# Stepwise mutation of a minibinder against a conserved crenarchaeal protein

## The binding surface

The binder covered a largely hydrophobic surface of a conserved crenarchaeal protein from the Sulfolobaceae, formed by helices, adjoining strands and the loops around them.

Target sequence: MGRINIAADEKLVKELEQEAKKKGYTMYAVTNLAIQAMVEALREGNAETLLSLIEYYKIVKDLELIPVTTWYLENLIRIAYEHDSNRVTEICESAGIQLASYLKTKVTGLNDIINIYDKIRTILPVKDVFLKQDEDGIVIRITGSGFGLESTTCASVIFRKILEEYGFRVNQVSATPGGIIVYKIALLSAKEP

Starting binder, 63 residues: DDDDDFDEDDEDFQEFLEEMKEEMPKLYAEYQAYRNGELSPERRRNFRLLILLFFFQFLRKRQ

Predicted complex (target, then binder):
């Protein structure tokens, strides 16, 4: 059985010892598990992948999410819209309000935005978010937010409620099949109607 | 309050402000109102978040 010495931060090692003791692991066992986990993380991406997966797991637990295939979700949403579009819109609005409440507990500064951006993209249908100012307000374009018209429409309602819960006034919404949503929100200096 | 203010000494943020002034003059004017304490507490929080989103976009663009 080969053993080697490696350099590690004393504070991190002590934290690992404390957590391992709580769970009944030897330092040998948890160190080997940590090395094995990091090897797999490097194979799949980079070292930060492992920490990102832990944060993803926390979000999944906090929001009680389950993964589904895109095809499955798309077809259920389409059938639901065909049956009762007003009720589906209400559900999308409620989901937006719930997600906004969650985000308010997690996002207060730039570091929070950087951290959650990649994680949110794994649980919401979002590939990119683009912002610009135009003549009358702020344009926000969200891409990758759905597949057909119905799923893109629901996503547009979810994100509109998030914007509204953060206090932004949404003046226009455009949802295009293929997952493109464009909002125009009022500048803070704009007069109220 | 002051602890939530942007780090205007940061080199990246200074570049962002210059871009905002040139390309987004209305937003830049609102940033000046924010700096001068002219926004209500609610509007200040909302505006801060909006600027953070633009700054994050600016940082991502430079990758």
């Amino acid at each position: 059985m080969g053993r080697i010495n490696i350099a590690a931060d004393e504070k991190l090692v002590k934290e690992l010892e404390q957590e391992a003791k709580k769970k009944g692991y030897t330092m040998y066992a948890v160190t080997n598990l940590a090395i094995q986990a990091m090897v797999e993380a490097l194979r799949e991406g980079n070292a930060e992948t492992l920490l990102s997966l832990i944060e993803y797991y926390k979000i999944v637990k906090d929001l009680e999410l389950i993964p589904v295939t895109t095809w499955y979700l798309e077809n259920l949403i389409r059938i639901a819209y065909e049956h009762d579009s007003n009720r589906v819109t209400e559900i999308c609005e409620s989901a937006g309000i719930q997600l906004a409440s969650y985000l308010k507990t997690k996002v207060t500064g730039l570091n929070d935005i950087i951290n959650i951006y990649d994680k949110i993209r794994t649980i919401l249908p979002v590939k990119d978010v683009f912002l610009k100012q135009d003549e009358d307000g702020i344009v926000i374009r969200i891409t990758g937010s759905g597949f057909g018209l119905e799923s893109t429409t629901c996503a547009s309602v979810i994100f509109r409620k998030i914007l509204e819960e953060y206090g932004f006034r949404v003046n226009q919404v455009s949802a295009t099949p293929g997952g493109i949503i464009v909002y125009k929100i009022a500048l803070l200096s704009a007069k109220e109607p | 309050d002051d602890d939530d203010d942007f780090d205007e000494d940061d080199e990246d943020f200074q570049e962002f402000l210059e871009e905002m002034k040139e390309e987004m003059p209305k937003l830049y004017a609102e940033y000046q109102a924010y700096r001068n304490g002219e926004l209500s507490p609610e509007r200040r929080r909302n505006f801060r978040l909006l600027i953070l989103l633009f700054f994050f976009q600016f940082l991502r663009k430079r990758q």

The binder's third helix lay along target Leu110, Ile113, Tyr117, Leu131, Ile138 and Phe168, while its second helix met target Gln133 and the loop from Leu187 to Ser189. Below, residues numbered above 100 belong to the target and all others to the binder.

All structures and changes in binding came from computation, not measurement. Each step mutated the best design so far, called the template.

## Step 1: M24E and K26Q

Applied to the starting binder, M24E and K26Q were predicted to be detrimental to binding. Glu24 rested against target Gln133, as methionine had. Gln26 kept the lysine's contacts with Gln133 and Leu187 but not its hydrogen bond to the Glu135 backbone, and binder Glu30 loosened its hold on Leu187 and Leu188. These losses may explain why the pair fell short.

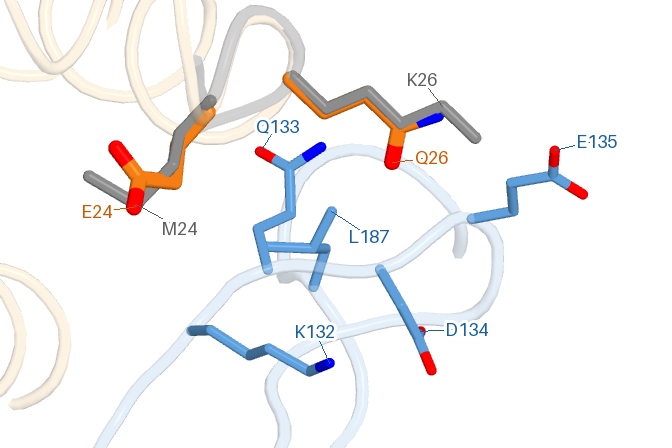
K26Q and M24E near target Gln133, Glu135 and Leu187, with old side chains gray, new ones orange and target residues blue. Throughout, dashed lines are the polar contacts of just the one model drawn; the description keeps to bonds found in a majority of the models.

## Step 2: L52E and Q57E

The computed verdict on L52E with Q57E was a large loss. Leu52 had packed against target Gly109, Leu110 and Ile113, and Gln57 had hydrogen-bonded to the Leu131 backbone. The variant could not be placed reliably, possibly because carboxylates are costly to bury against such nonpolar groups.

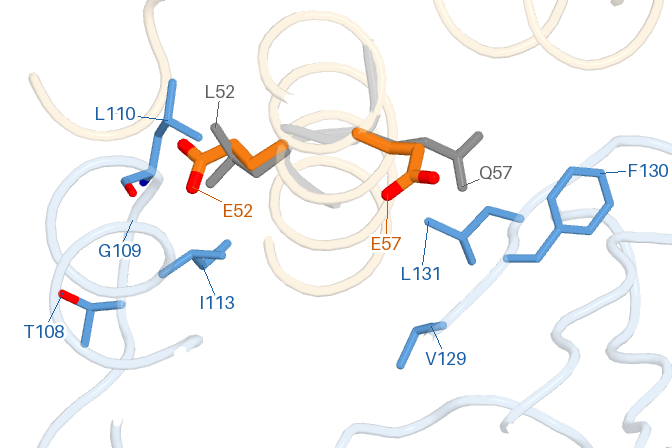
L52E and Q57E with target Leu110, Ile113, Phe130 and Leu131.

## Step 3: N46D and L50W

N46D with L50W was a predicted regression from the template. Trp50 extended the leucine's contacts with target Ile138 and Phe168 to Leu131, Ile140 and Ile185. Asp46, however, lost the asparagine's hydrogen bond to the Tyr166 backbone and only grazed Gly167. Aspartate has no side-chain donor for a backbone carbonyl, although the bulky indole could also have been responsible.

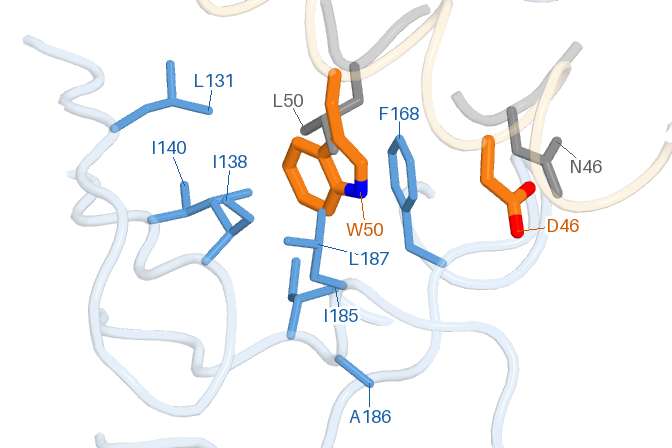
L50W and N46D with target Leu131, Ile138, Ile140, Phe168 and Ile185.

## Step 4: E30L and Q57K

Relative to the template, E30L with Q57K was modelled as worse. Leu30 still lay along the target loop but could not reproduce the glutamate's hydrogen bonds to Leu188 and Ser189. Lys57 left Phe130 and Leu131 to bond with Tyr117, Asp128 and Val129, the template partners of binder Arg60, which moved toward Asp118 and the like-charged Arg121. The new salt bridges apparently did not compensate.

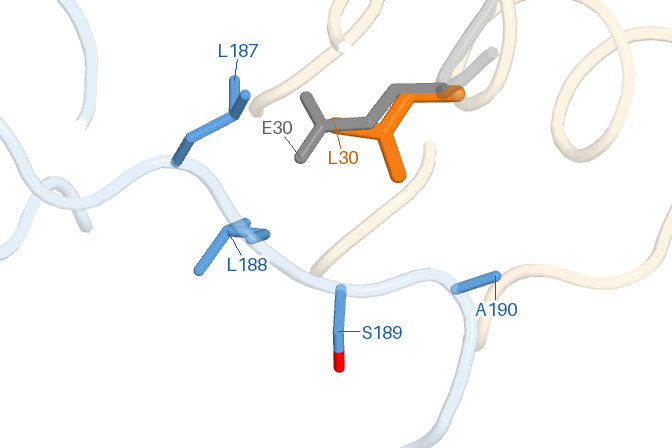
E30L with target Leu187, Leu188, Ser189 and Ala190.

## Step 5: L27F and L49T

The L27F and L49T variant was expected to bind more weakly than the template. Phe27 kept the main-chain hydrogen bond to target Gln133 and added packing on Leu187, while binder Glu30 lost contact with that leucine. Thr49 exchanged Tyr166 for Phe168. Crowding near Leu187 or a hydroxyl among aromatic rings could have been the cost.

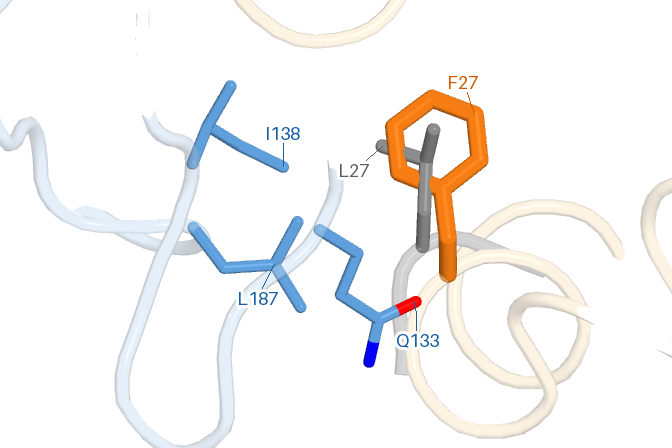
L27F with target Gln133, Ile138 and Leu187.

## Step 6: P25A and Q57M

With P25A and Q57M, predicted binding was much poorer, and no dependable binding mode emerged. Pro25 had only brushed target Gln133, but may have shaped the start of the second helix. Methionine lacks the amide with which Gln57 could bond to the Leu131 backbone.

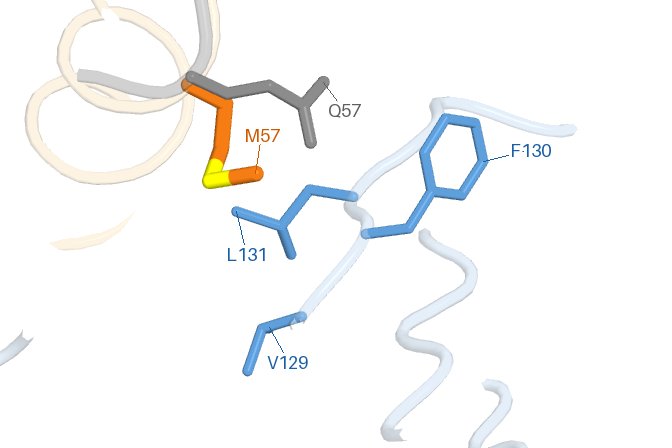
Q57M with target Val129, Phe130 and Leu131.

## Step 7: L27E and F56K

L27E and F56K were predicted to be strongly detrimental, leaving the binder's position uncertain. Leu27 had bonded to target Gln133 through its main chain, which glutamate could in principle also do. Phe56 had covered Ile113, Ile114 and Tyr117, so replacing its ring with a charged chain was a plausible cause.

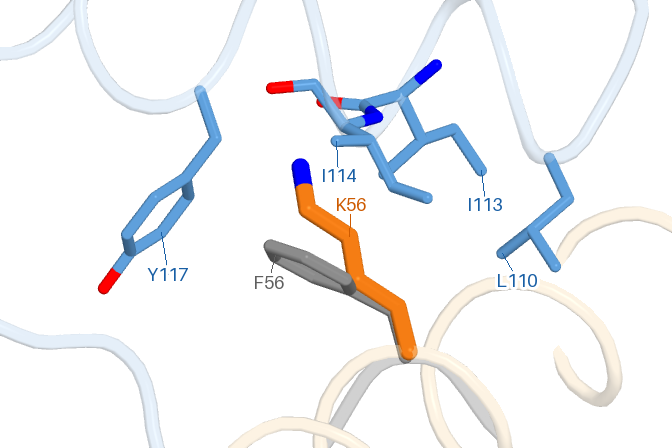
F56K, laid onto the earlier design's pose, with target Ile113, Ile114 and Tyr117.

## Step 8: L27K and F54A

For L27K with F54A, the prediction was a large loss, with no credible arrangement of the complex. Phe54 had lain across target Leu131, Lys132 and Ile138, a space that alanine's methyl group would leave mostly empty. Lys27 also put a charge beside the main-chain link to Gln133, and the effects could not be separated.

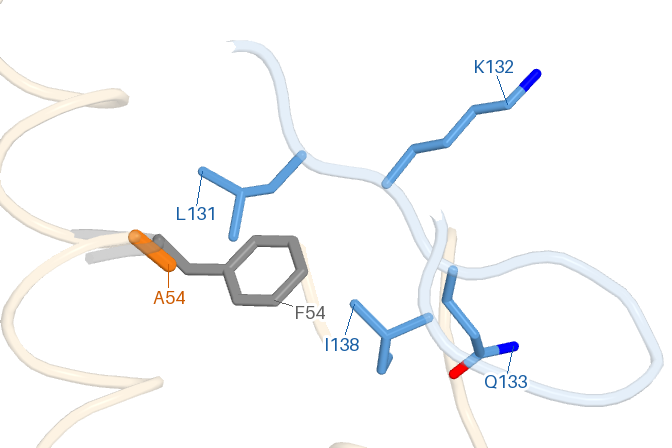
F54A, laid onto the earlier design's pose, with target Leu131, Lys132 and Ile138.

## Step 9: F54K and F55Y

F54K with F55Y marked a steep predicted regression, and the variant had no well-defined placement. Tyr55 added only a hydroxyl to a ring that had touched target Leu110, whereas Lys54 put a charge where a ring had packed beside Lys132. Together with step 8, this suggested that position 54 needed hydrophobic bulk.

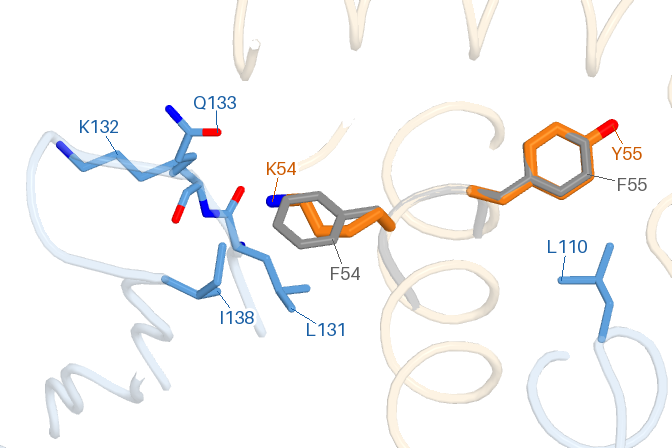
F54K and F55Y, laid onto the earlier design's pose, with target Leu110, Leu131, Lys132 and Ile138.

## Step 10: L49I and L53M

Against the template, L49I with L53M was computed to be better. Met53 kept the leucine's packing on target Ile113 and Leu131. Ile49 touched Val107, Ile113 and Tyr166 only lightly, and binder Asn46 now packed on Tyr166. Both mutations preserved hydrophobic character, but the contacts did not clearly explain the gain. The pair was carried forward.

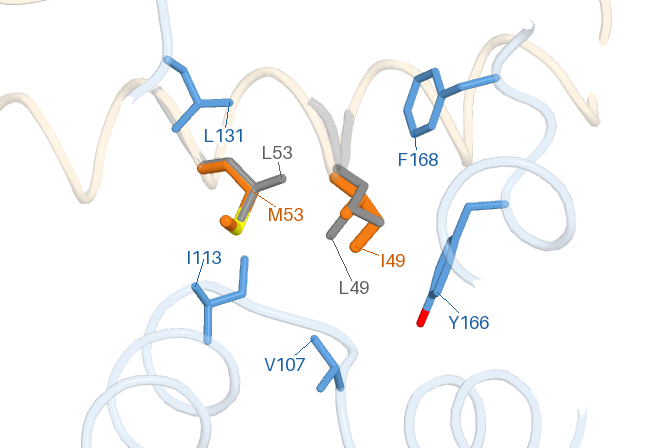
L53M and L49I with target Val107, Ile113, Leu131 and Tyr166.

## Step 11: P25R and N46L

The P25R and N46L variant was expected to bind far more weakly than the new template, and its docking was unresolved. Leucine offered no polar group to replace the Asn46 hydrogen bond to the target Tyr166 backbone. As in step 6, removing Pro25, which lay lightly against Gln133, may also have altered the binder's shape.

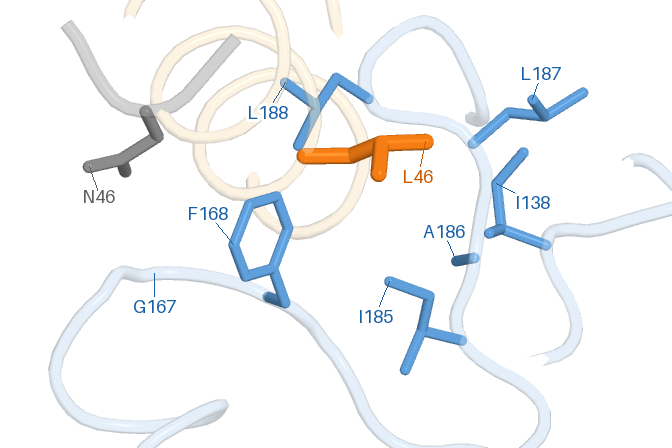
N46L, laid onto the earlier design's pose, with target Gly167, Phe168 and Leu188.

## Step 12: E30S and L52T

When E30S and L52T were made, predicted binding was poorer. The short Ser30 kept a hydrogen bond to the target Leu188 backbone but lost the glutamate's packing and its bonds to Ser189. Thr52 still met Leu110 and Ile113, though with a polar hydroxyl. Binder Arg43 and Arg48 lost their hydrogen bonds to the target backbone, which new contacts from Asp4 apparently did not offset.

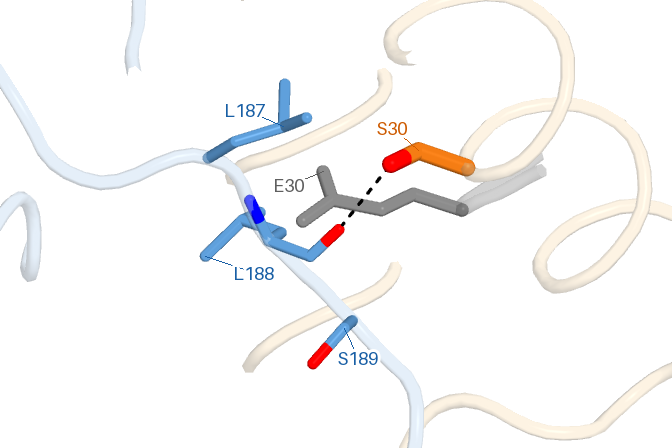
E30S with target Leu187, Leu188 and Ser189.

## Step 13: R48Q and M53I

Applied to the template, R48Q and M53I were predicted to impair binding. Gln48 traded the arginine's hydrogen bond to the target Thr108 backbone for packing on Leu110, where binder Asp4 and Phe6 joined it. Ile53 kept Leu131 but lost Ile113, as did binder Phe56. A β-branched side chain may have fitted position 53 less well than flexible methionine.

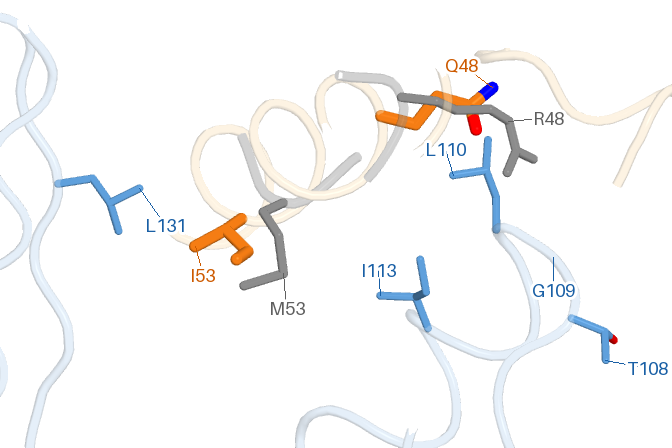
M53I and R48Q with target Thr108, Leu110, Ile113 and Leu131.

## Step 14: K26R and F56L

The modelled outcome of K26R with F56L was a large loss. Arg26 preserved the hydrogen bonds to target Gln133 and Glu135, though not the packing on Gln133. Leu56 reached only Ile114, where phenylalanine had also covered Ile113 and Tyr117. With step 7, this suggested that the site needed a broad ring as well as hydrophobicity.

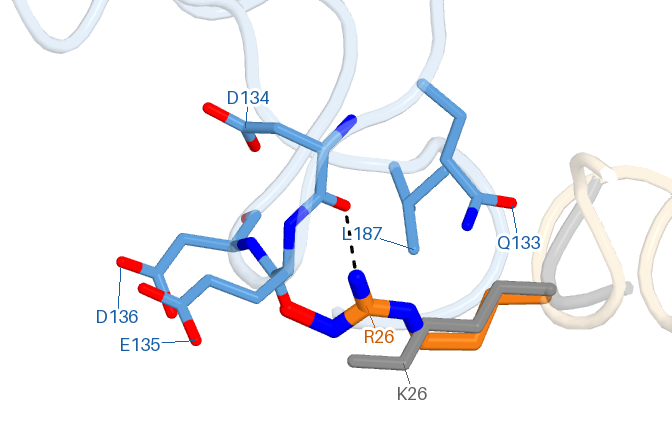
K26R with target Gln133, Glu135 and Leu187.

## Step 15: N46T and R48Q

N46T with R48Q was a predicted improvement on the template. Thr46 kept the hydrogen bond to the target Tyr166 backbone and packed on Gly167 and Phe168, consistent with a side chain offering both a hydroxyl and a methyl group. Gln48 again left Thr108 for Leu110, alongside binder Asp4 and Phe6. Since R48Q also featured in step 13, its partner mutations probably made the difference. Both mutations were retained.

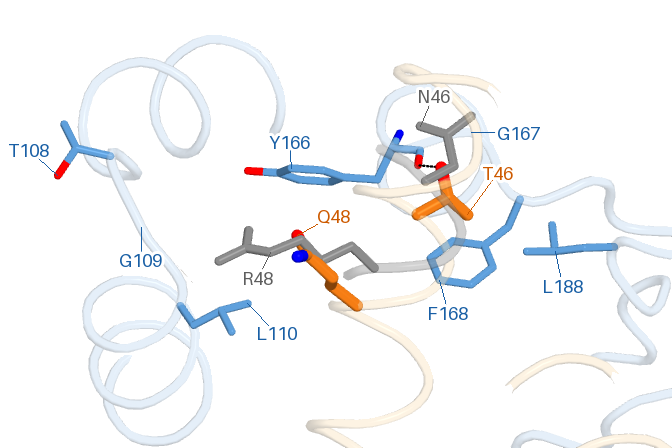
N46T and R48Q with target Thr108, Leu110, Tyr166, Gly167 and Phe168.

## Step 16: L39F and L52V

Compared with the template, L39F with L52V was computed to bind better. Phe39 packed on target Leu188, which leucine had only skimmed, and binder Thr46 gained the same partner. Val52 kept Ile113 and Ile114 while exchanging Leu110 for Tyr117. Unlike glutamate or threonine, valine left this position wholly nonpolar. Either mutation could have supplied the gain, and both were kept.

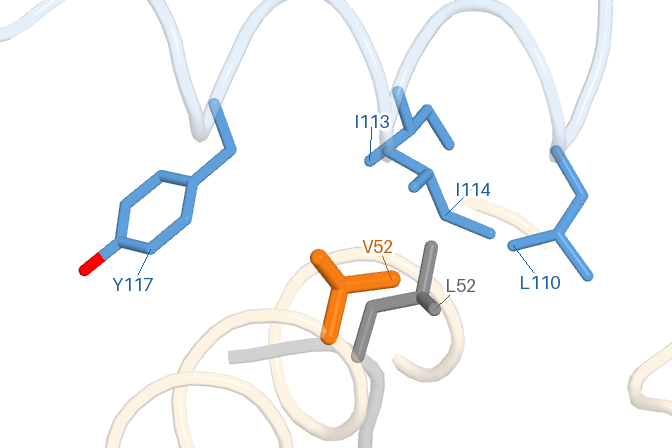
L52V with target Leu110, Ile113, Ile114 and Tyr117.

## The resulting design

The best design carried L39F, N46T, R48Q, L49I, L52V and L53M. It was predicted to bind far better than the starting binder, with a confidently modelled interface.

Final sequence: DDDDDFDEDDEDFQEFLEEMKEEMPKLYAEYQAYRNGEFSPERRRTFQILIVMFFFQFLRKRQ

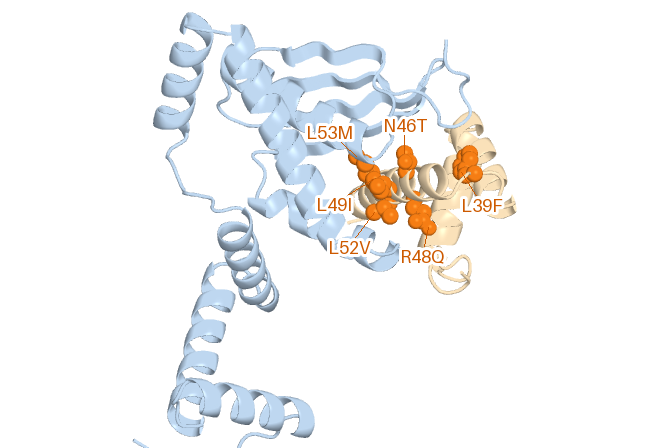
The final complex, with the target pale blue, the binder pale orange and side chains that differ from the start as orange spheres.

## What the target favored

Because mutations came in pairs, preferences at single positions remained inferences. The predictions favored a nonpolar face on the binder's third helix. Phe54 covered target Leu131 and Ile138, and Phe56 covered Ile114 and Tyr117. Aliphatic Ile49, Leu50, Val52 and Met53 filled in around Ile113, Tyr117, Leu131 and Phe168, while Phe39 and Phe47 packed on Leu188.

Around this core, the predictions favored hydrogen bonds to the target's backbone, from Lys26 to Glu135, Glu30 to Leu188 and Ser189, Thr46 to Tyr166, and Gln57 to Leu131. The main chain of Lys26 and Leu27 also held target Gln133.

The changes to avoid, by these predictions, were charges at binder positions 52, 54 and 56, loss of the rings at 54 and 56, removal of Pro25, and replacements at 30, 46 or 57 that gave up those hydrogen bonds. Added bulk and new salt bridges did not rescue variants that had lost them.